A proline, the first of an adjacent pair in a surface loop, lay among the aromatic side chains of a 68-residue minibinder modelled against a DUF3455 domain-containing protein from Pseudomonas. The rest of the site consisted largely of strands bearing a mix of hydrophobic, polar and charged residues. All structures and binding outcomes described here were computed, and none was measured.

Target sequence: MNAIRFLCMTSTTLAVTCLSLMIPAAYGQANLPDSIKVPDGHKTVLEAVGVGEITYECRDKANAAGQTEWVFVGPKAVLNDRSGKQIGTYFGPPATWQANDGSKVTGTQLSVAPSSTGDLPYQLVKANPAEGKGAMNGVSYIQRVAVKGGVAPSSECSAANKGKQEMVKYQADYIFWTAN

Starting binder sequence: QQQQEEEEGYMSKEVNELFMLIRKILKNGRPTLAEKRRFRRLYRKAMPVASRYYRDRFREYRRRFLGE

Co-folded model of the target and the binder:
């Protein structure tokens, strides 16, 4: 009498197989370095894919006579939604994220974390109050993640080409956050 | 790697404030006396942290706006 009930009770292995139920996390901060996580009490309001270029200029290296280096100038990118439709632009100076409706924010870098070799670092930005009315209103943080490219050119920066500007292609996700 | 330092100087609070003032002055054509004072304060704060490229631009704006 009890052997059949024991076999049915030990079938709780079906409950263990329910571990395959994966609830998608809200935008995946869990795998990001802590230094670039948005503080608790915020939610995502916009996700964009930035596609564009970083401009560098060949200049003399500070405090190293006769040496040169590529110096960061600034970005120029389109911001697309996940479907590939353009929803804004990213440009500077100052660093500015502007929506198609004309609303825009500037931001202050709070922190970075290493990504992959050849890619810009992950970045956390504190957004300044938006200008204009629209999609950028209430944005308080911007994260740069999923970076591809954007580091200084591999081409030569020498005394012979000081002042030359080069643009390097990059892509990154820009995740926009607001307070709850 | 060294890009972290240069981009940080591009996106610092002090540098952003100075850029916003410069854009306002350029849009209006000339700085007011109050804007000249504010430019001098922001310039002093921004220059230590600005990227090398933008330090040169800020010196150029100092000459244009302040006659220095």
């Amino acid at each position: 009498m009890n052997a059949i009930r024991f076999l049915c009770m030990t079938s709780t292995t079906l409950a263990v197989t329910c571990l395959s139920l994966m609830i998608p996390a809200a935008y995946g901060q869990a795998n990001l370095p802590d230094s670039i996580k948005v503080p608790d009490g915020h939610k995502t309001v916009l996700e964009a894919v930035g596609v564009g270029e970083i401009t560098y200029e060949c200049r003399d290296k500070a405090n190293a006579a006769g040496q040169t280096e590529w110096v960061f100038v600034g970005p120029k990118a389109v911001l697309n939604d996940r479907s590939g439709k353009q929803i804004g632009t990213y440009f500077g100076p100052p660093a500015t994220w502007q929506a198609n409706d004309g609303s825009k924010v500037t931001g202050t870098q709070l922190s970075v974390a290493p990504s992959s070799t050849g890619d810009l670092p992950y970045q956390l930005v504190k957004a300044n109050p938006a200008e204009g009315k629209g999609a950028m209103n209430g944005v308080s943080y911007i994260q740069r993640v999923a970076v591809k490219g954007g580091v200084a050119p591999s081409s030569e920066c020498s005394a012979a080409n000081k002042g030359k500007q080069e643009m390097v292609k990059y892509q990154a996700d820009y995740i926009f956050w607001t307070a709850n | 790697q060294q890009q972290q330092e240069e981009e940080e100087g591009y996106m610092s609070k002090e540098v952003n404030e100075l850029f916003m003032l410069i854009r306002k002055i350029l849009k209006n054509g000339r700085p007011t006396l109050a804007e000249k004072r504010r430019f001098r304060r922001l310039y002093r704060k921004a220059m230590p942290v600005a990227s090398r490229y933008y330090r040169d631009r800020f010196r150029e704006y100092r000459r244009r706006f302040l006659g220095e």

The binder met the target with three helices. Helix 1 lay along the target's Val71, Phe72 and Ala95 and reached Gln109 and Arg144. Helix 2 covered the target's proline pair, Pro93 and Pro94, and helix 4 faced the strand residues Glu57, Arg59, Glu69 and Val73. Each mutant carried a single edit to the binder and was compared with the template, meaning the best design up to that point.

E7T was flagged for a large predicted loss of affinity. In helix 1, Glu7 had rested against the target's Phe72 and formed a salt bridge with its Arg144. Threonine, shorter and uncharged, did neither and only grazed the target's Gln109. The binder also shifted, separating its Gln4 from the target's Val112 and its Tyr54 from the target's Val73. The length and charge of glutamate probably helped hold the helix in position.

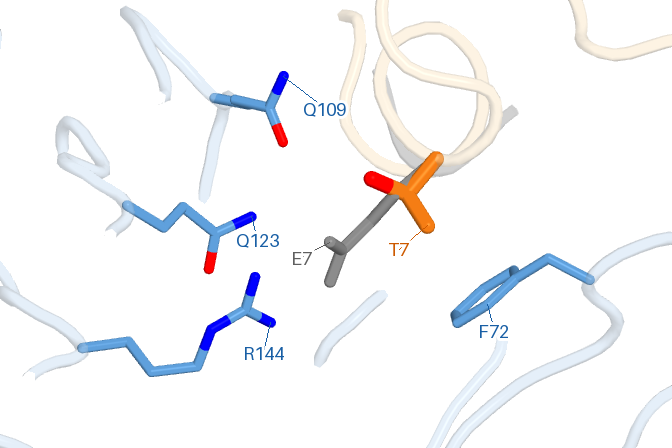
E7T is shown with the target's Phe72, Gln109 and Arg144, with the old side chain in gray, the new one in orange and target residues in blue. Here and below, any dashes link polar atoms that lie close in one sampled model; the discussion ignores those that don't recur across predictions.

Carrying Y10F, the modelled complex appeared about as stable as that of the template. Tyr10, in helix 1, sat among the target's Phe72, Pro75, Pro93 and Ala95. Phenylalanine kept these contacts and added Gly92, while the binder's Gln3 gained a hydrogen bond to the backbone of the target's Ala152. The ring seemed sufficient for this nonpolar patch, but removing the hydroxyl brought no advantage, and the edit was not kept.

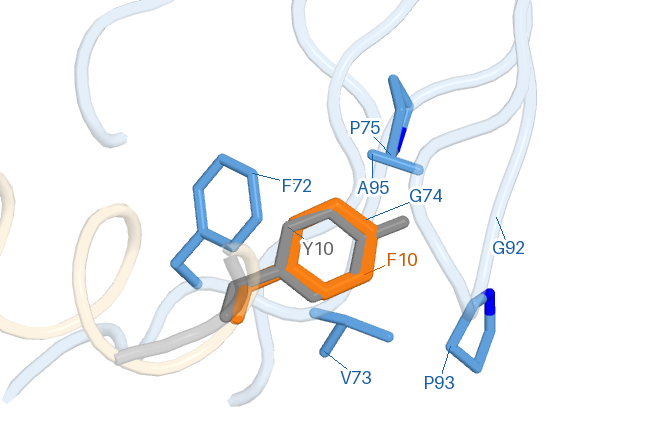
Y10F is shown with the target's Phe72, Pro75, Pro93 and Ala95.

With Y54F in place, predicted binding fell steeply. Tyr54, in helix 4, had leaned on the target's Val73 and Pro93 and hydrogen-bonded to the backbone of Val73. The mutant could not be placed reliably on the target. Because phenylalanine differs only in lacking the hydroxyl, that hydrogen bond was probably an important anchor, unlike the dispensable hydroxyl of Tyr10.

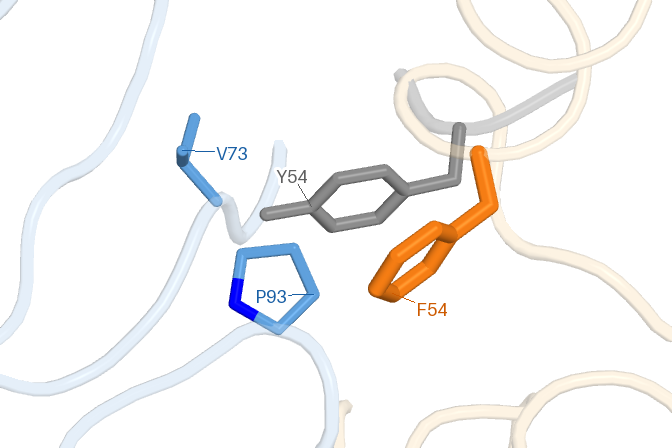
Y54F is overlaid on the template's pose beside the target's Val73 and Pro93.

Y10R was predicted to make a much poorer binder than the template. No dependable bound arrangement emerged once the ring lying against the target's Phe72, Pro75, Pro93 and Ala95 was removed. Arginine would bring a flexible, charged chain into a patch with no acidic partner. Together with the tolerance of phenylalanine, this suggested a need for a flat, largely nonpolar side chain.

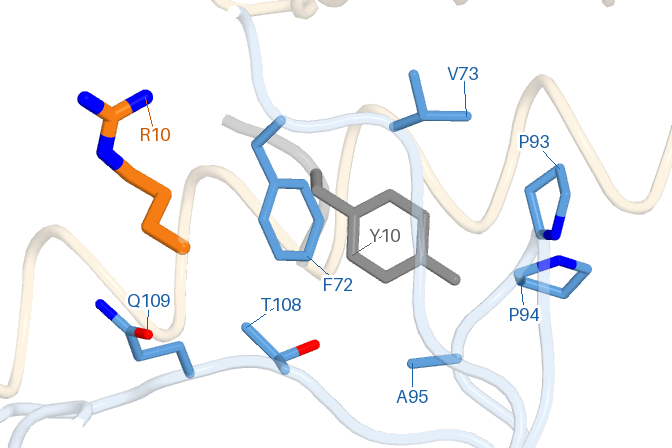
Y10R is overlaid on the template's pose near the target's Phe72, Pro93 and Ala95.

N16E raised a flag for a large loss of predicted affinity. Asn16, in helix 2, had made hydrogen bonds to the target's Thr108 and to the backbone of its Gly107, whereas the mutant's position on the target was left uncertain. Glutamate is longer, negatively charged and unable to donate a hydrogen bond as an amide can. Any of these differences could have spoiled a close polar fit.

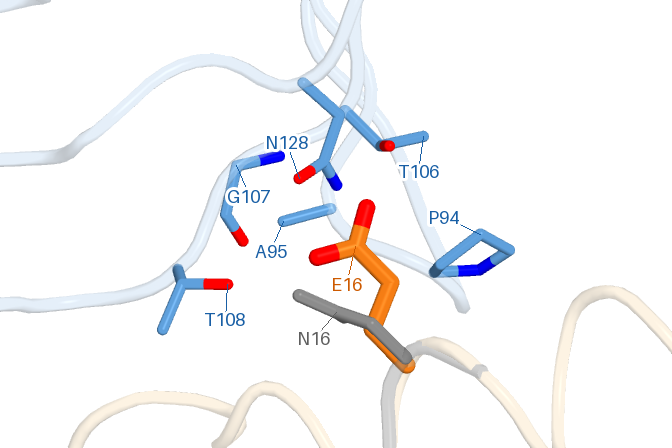
N16E is overlaid on the template's pose near the target's Gly107, Thr108 and Asn128.

The complex carrying D56S appeared as stable in the model as the template's. Asp56, in helix 4, formed a salt bridge with the target's Arg59, and serine replaced this with a hydrogen bond to the same residue. A small polar partner for the arginine was apparently enough, even without a charge. The template retained aspartate.

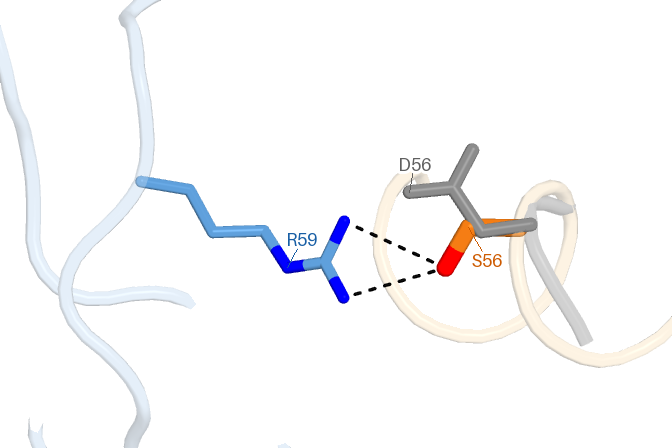
D56S is shown with the target's Arg59.

With Y53D, computed binding dropped sharply. Tyr53, in helix 4, had lain across the target's Glu57 and Val73, and the mutant had no well-defined binding mode. Aspartate would cover far less of that surface and bring a negative charge close to Glu57, either of which might explain the loss.

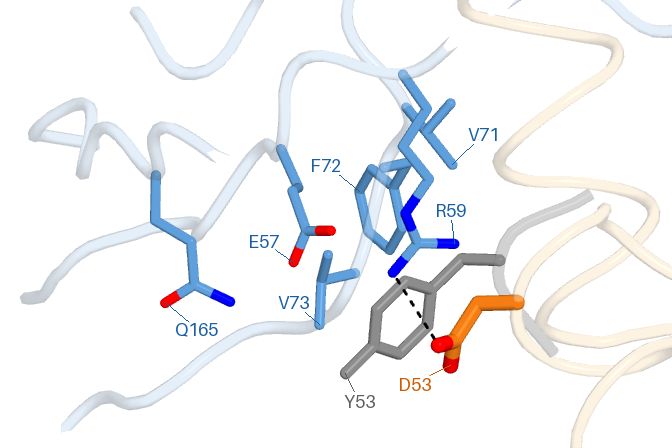
Y53D is shown with the target's Glu57, Arg59 and Val73.

D56L in the binder likely made it a far poorer partner than the template, according to the model. The salt bridge to the target's Arg59 disappeared, leucine found no lasting contact, and the binder adopted a different pose. Since serine had been tolerated, loss of charge alone was an unlikely cause. More plausibly, the bulkier leucine was unsuited to the position because it could not hydrogen-bond to the arginine.

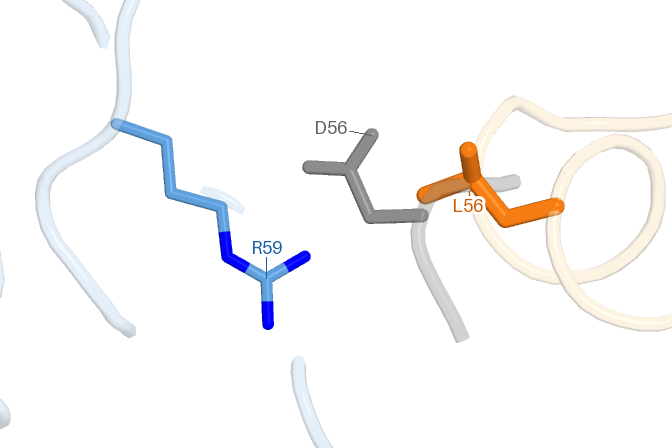
D56L is shown with the target's Arg59.

M11F was flagged for a predicted gain in affinity. Met11, in helix 1, had touched the target's Ala95, Trp97, Gln123 and Val125, and its backbone was hydrogen-bonded to that of the target's Gln109. Phenylalanine kept the backbone bond and the contacts with Ala95 and Gln123, gave up Trp97 and Val125, and settled against Gln109. Nearby, the binder's Asn16 gained close contact with the target's Thr108 and a hydrogen bond to its Asn128. The rigid ring may have seated this region better than the flexible methionine had. This mutant became the template.

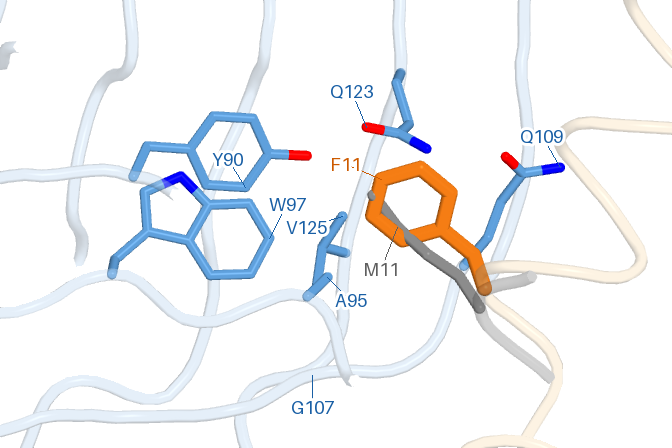
M11F is shown with the target's Ala95, Trp97, Gln109, Gln123 and Val125.

Carrying Y53F, the complex was predicted to be about as stable as that of the new template. Phenylalanine covered the target's Glu57 and Val73 just as tyrosine had. Set beside the aspartate result, this suggested that the ring was the useful part of Tyr53, whereas its neighbour Tyr54 also relied on its hydroxyl. The edit was not carried forward.

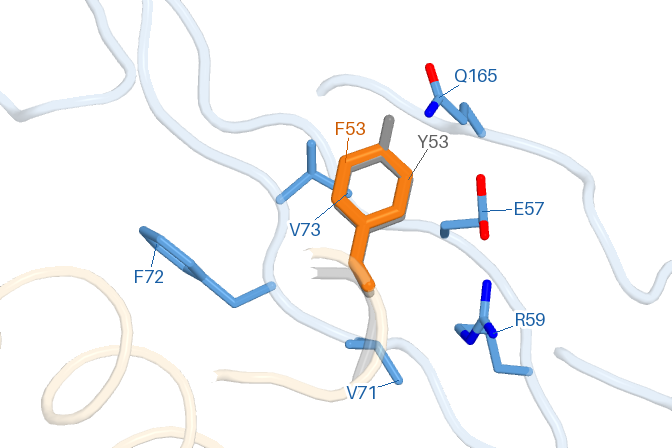
Y53F is shown with the target's Glu57, Arg59 and Val73.

With R23Y in place, predicted binding stayed level. In the template, Arg23 of helix 2 formed a salt bridge with the target's Glu131 but also lay near the like charge of its Lys104. Tyrosine instead rested on the target's Pro93 and Pro94 and hydrogen-bonded to the Pro93 backbone. The binder's Asn16 traded its hydrogen bond with the target's Asn128 for one with Thr106 and came against Pro94, while the binder's Gln2 lost touch with the target's Glu69. Gains and losses apparently balanced, and arginine stayed.

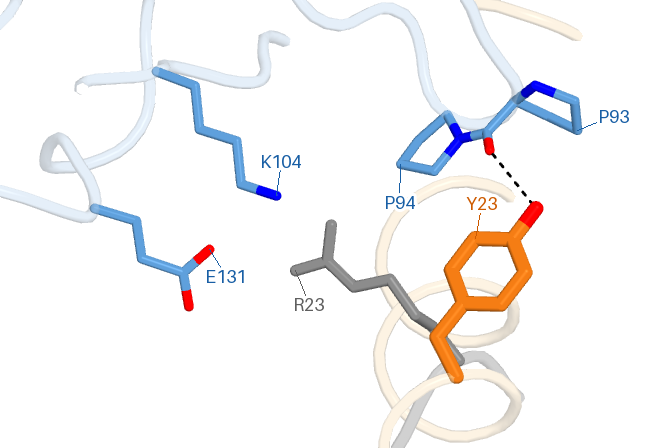
R23Y is shown with the target's Pro93, Pro94, Lys104 and Glu131.

M20N was expected to give a much weaker binder than the template. Met20, in helix 2, had lain against the target's Pro94, and the model found no convincing placement for the mutant. Asparagine is short and polar, so it probably could not cover the nonpolar proline ring. It also favors helices less than methionine does, which may have contributed.

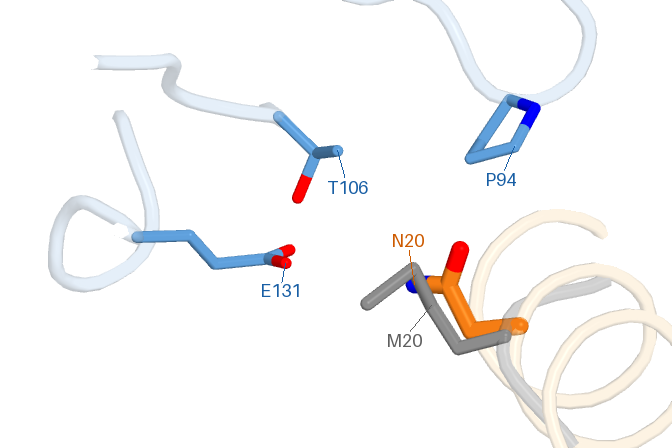
M20N is overlaid on the template's pose near the target's Pro94, Thr106 and Glu131.

R52S drew a flag for a predicted affinity gain. Arg52, in helix 4, had pressed against the target's Glu69 and formed a salt bridge with it. Serine gave up both interactions and hydrogen-bonded to the target's Arg59 instead. A small neutral residue may have suited this spot because it offered Arg59 a partner and removed a bulky positive group from its vicinity. The mutant, now bearing M11F and R52S, became the template.

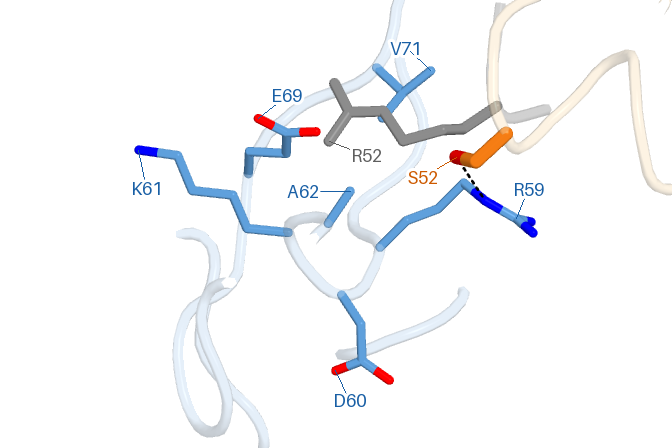
R52S is shown with the target's Arg59, Glu69 and Val71.

With Y10F introduced into this template, the modelled complex appeared no more or less stable. Phenylalanine preserved the contacts with the target's Phe72, Pro75, Pro93 and Ala95 and added Gly74 and Gly92, while the binder's Gln2 lost a hydrogen bond to the target's Glu69. The two rings thus seemed interchangeable in both backgrounds, and tyrosine was retained.

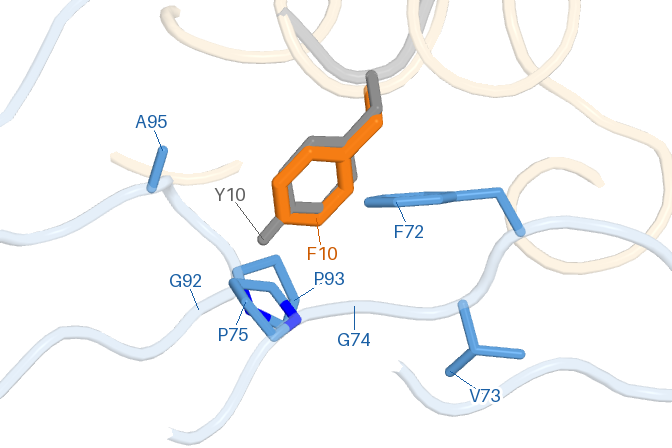
Y10F is shown with the target's Phe72, Gly74, Pro75, Gly92, Pro93 and Ala95.

With G9S, predicted binding fell a long way. Gly9, in helix 1, had made no persistent contact with the target, yet the mutant could not be positioned with confidence, so contacts did not explain the result. Glycine may have allowed a close approach, or a backbone shape, that the neighbouring Tyr10 and Phe11 needed.

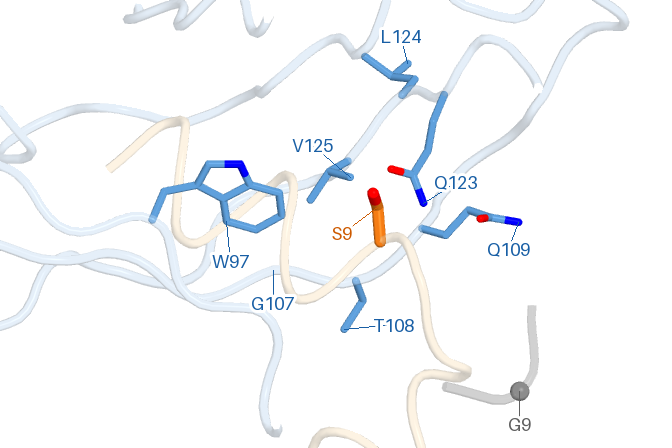
G9S is overlaid on the template's pose near the target's Trp97, Gln109 and Gln123.

S12A left the binder likely on par with the template in predicted affinity. In the loop after helix 1, serine and alanine alike only brushed the target's Thr108. The binder's Gln3, Tyr10 and Phe11 gained contact with the target's Leu120, Val73 and Phe72, respectively, while its Gln2 and Glu6 parted from the target's Glu69 and Val71. These adjustments seemed to cancel, and the edit was set aside.

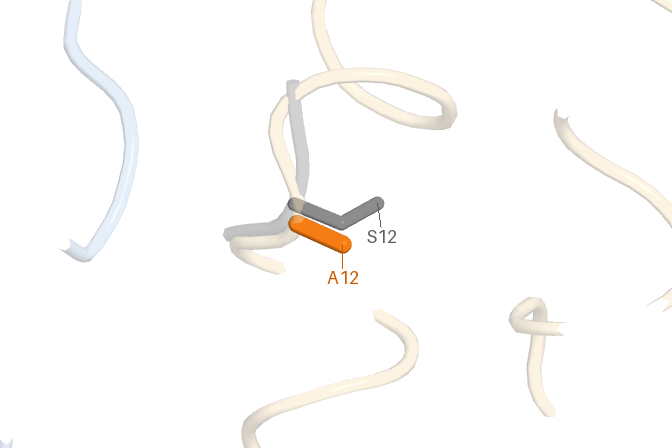
S12A is shown with no target residue near enough to be drawn.

K27R was flagged as probably making no difference to predicted affinity. Neither lysine nor arginine at this helix 2 position engaged the target consistently, although the binder's Gln2 lost contact with the target's Glu69. Exchanging similar charges away from the interface would be expected to matter little, and lysine was kept.

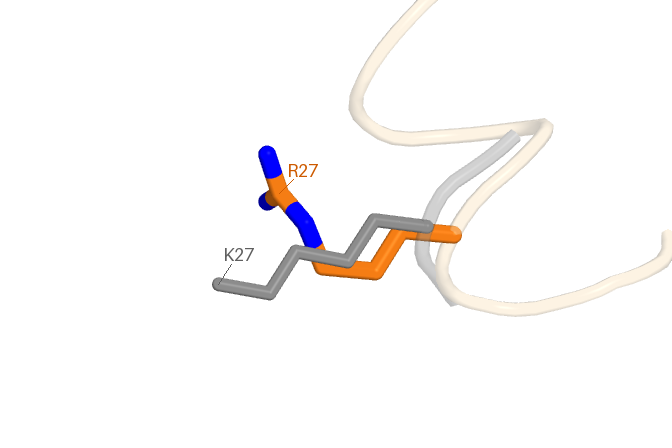
K27R is shown without target residues, as none lay close enough.

Carrying R59L, the computed complex appeared as stable as the template's. The binder's own Arg59, in helix 4, had no sustained contact with the target, and neither did leucine. Even this marked change in chemistry was tolerated, presumably because the position lay outside the interface. The template was unchanged.

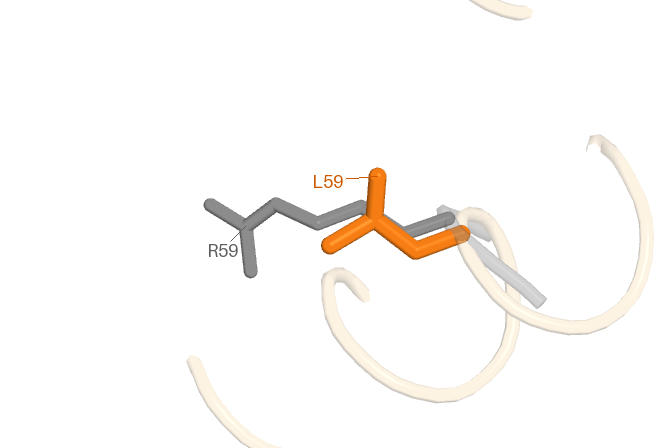
R59L in the binder is shown with no target residue within drawing range.

The best design overall combined M11F and R52S. Its interface was modelled with confidence, and its predicted binding was far better than that of the starting design.

Final binder sequence: QQQQEEEEGYFSKEVNELFMLIRKILKNGRPTLAEKRRFRRLYRKAMPVASSYYRDRFREYRRRFLGE

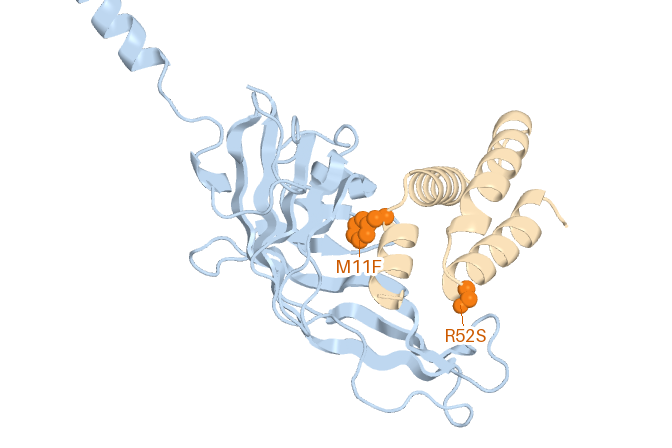
The whole final complex is shown with the target in pale blue, the binder in pale orange and the side chains that differ from the start as orange spheres.

The predictions favored aromatic rings over the target's nonpolar surface. In the binder, position 10 took tyrosine or phenylalanine against the target's Phe72 and nearby prolines, and position 53 took either over the target's Glu57 and Val73. Position 54 called for tyrosine, whose hydroxyl could reach the target's Val73 backbone. Phenylalanine was preferred to methionine at position 11, beside the target's Ala95 and Gln109, and methionine to asparagine at position 20, over its Pro94. The binder's Phe19 also covered the proline pair but was never varied.

Around this core, the predictions favored closely matched polar groups: the binder's Glu7 for the target's Arg144, its Asn16 beside the target's Thr108 and Asn128, and small hydrogen-bond acceptors facing the target's Arg59, namely serine at 52 and aspartate or serine at 56. Binder positions 12, 23, 27 and 59 tolerated the substitutions tried. The predictions argued against replacing the rings at 10 and 53 with charged residues, removing the Tyr54 hydroxyl, putting a short neutral residue at 7, an acid at 16 or a bulky nonpolar residue at 56, and giving Gly9 even a side chain as small as serine's.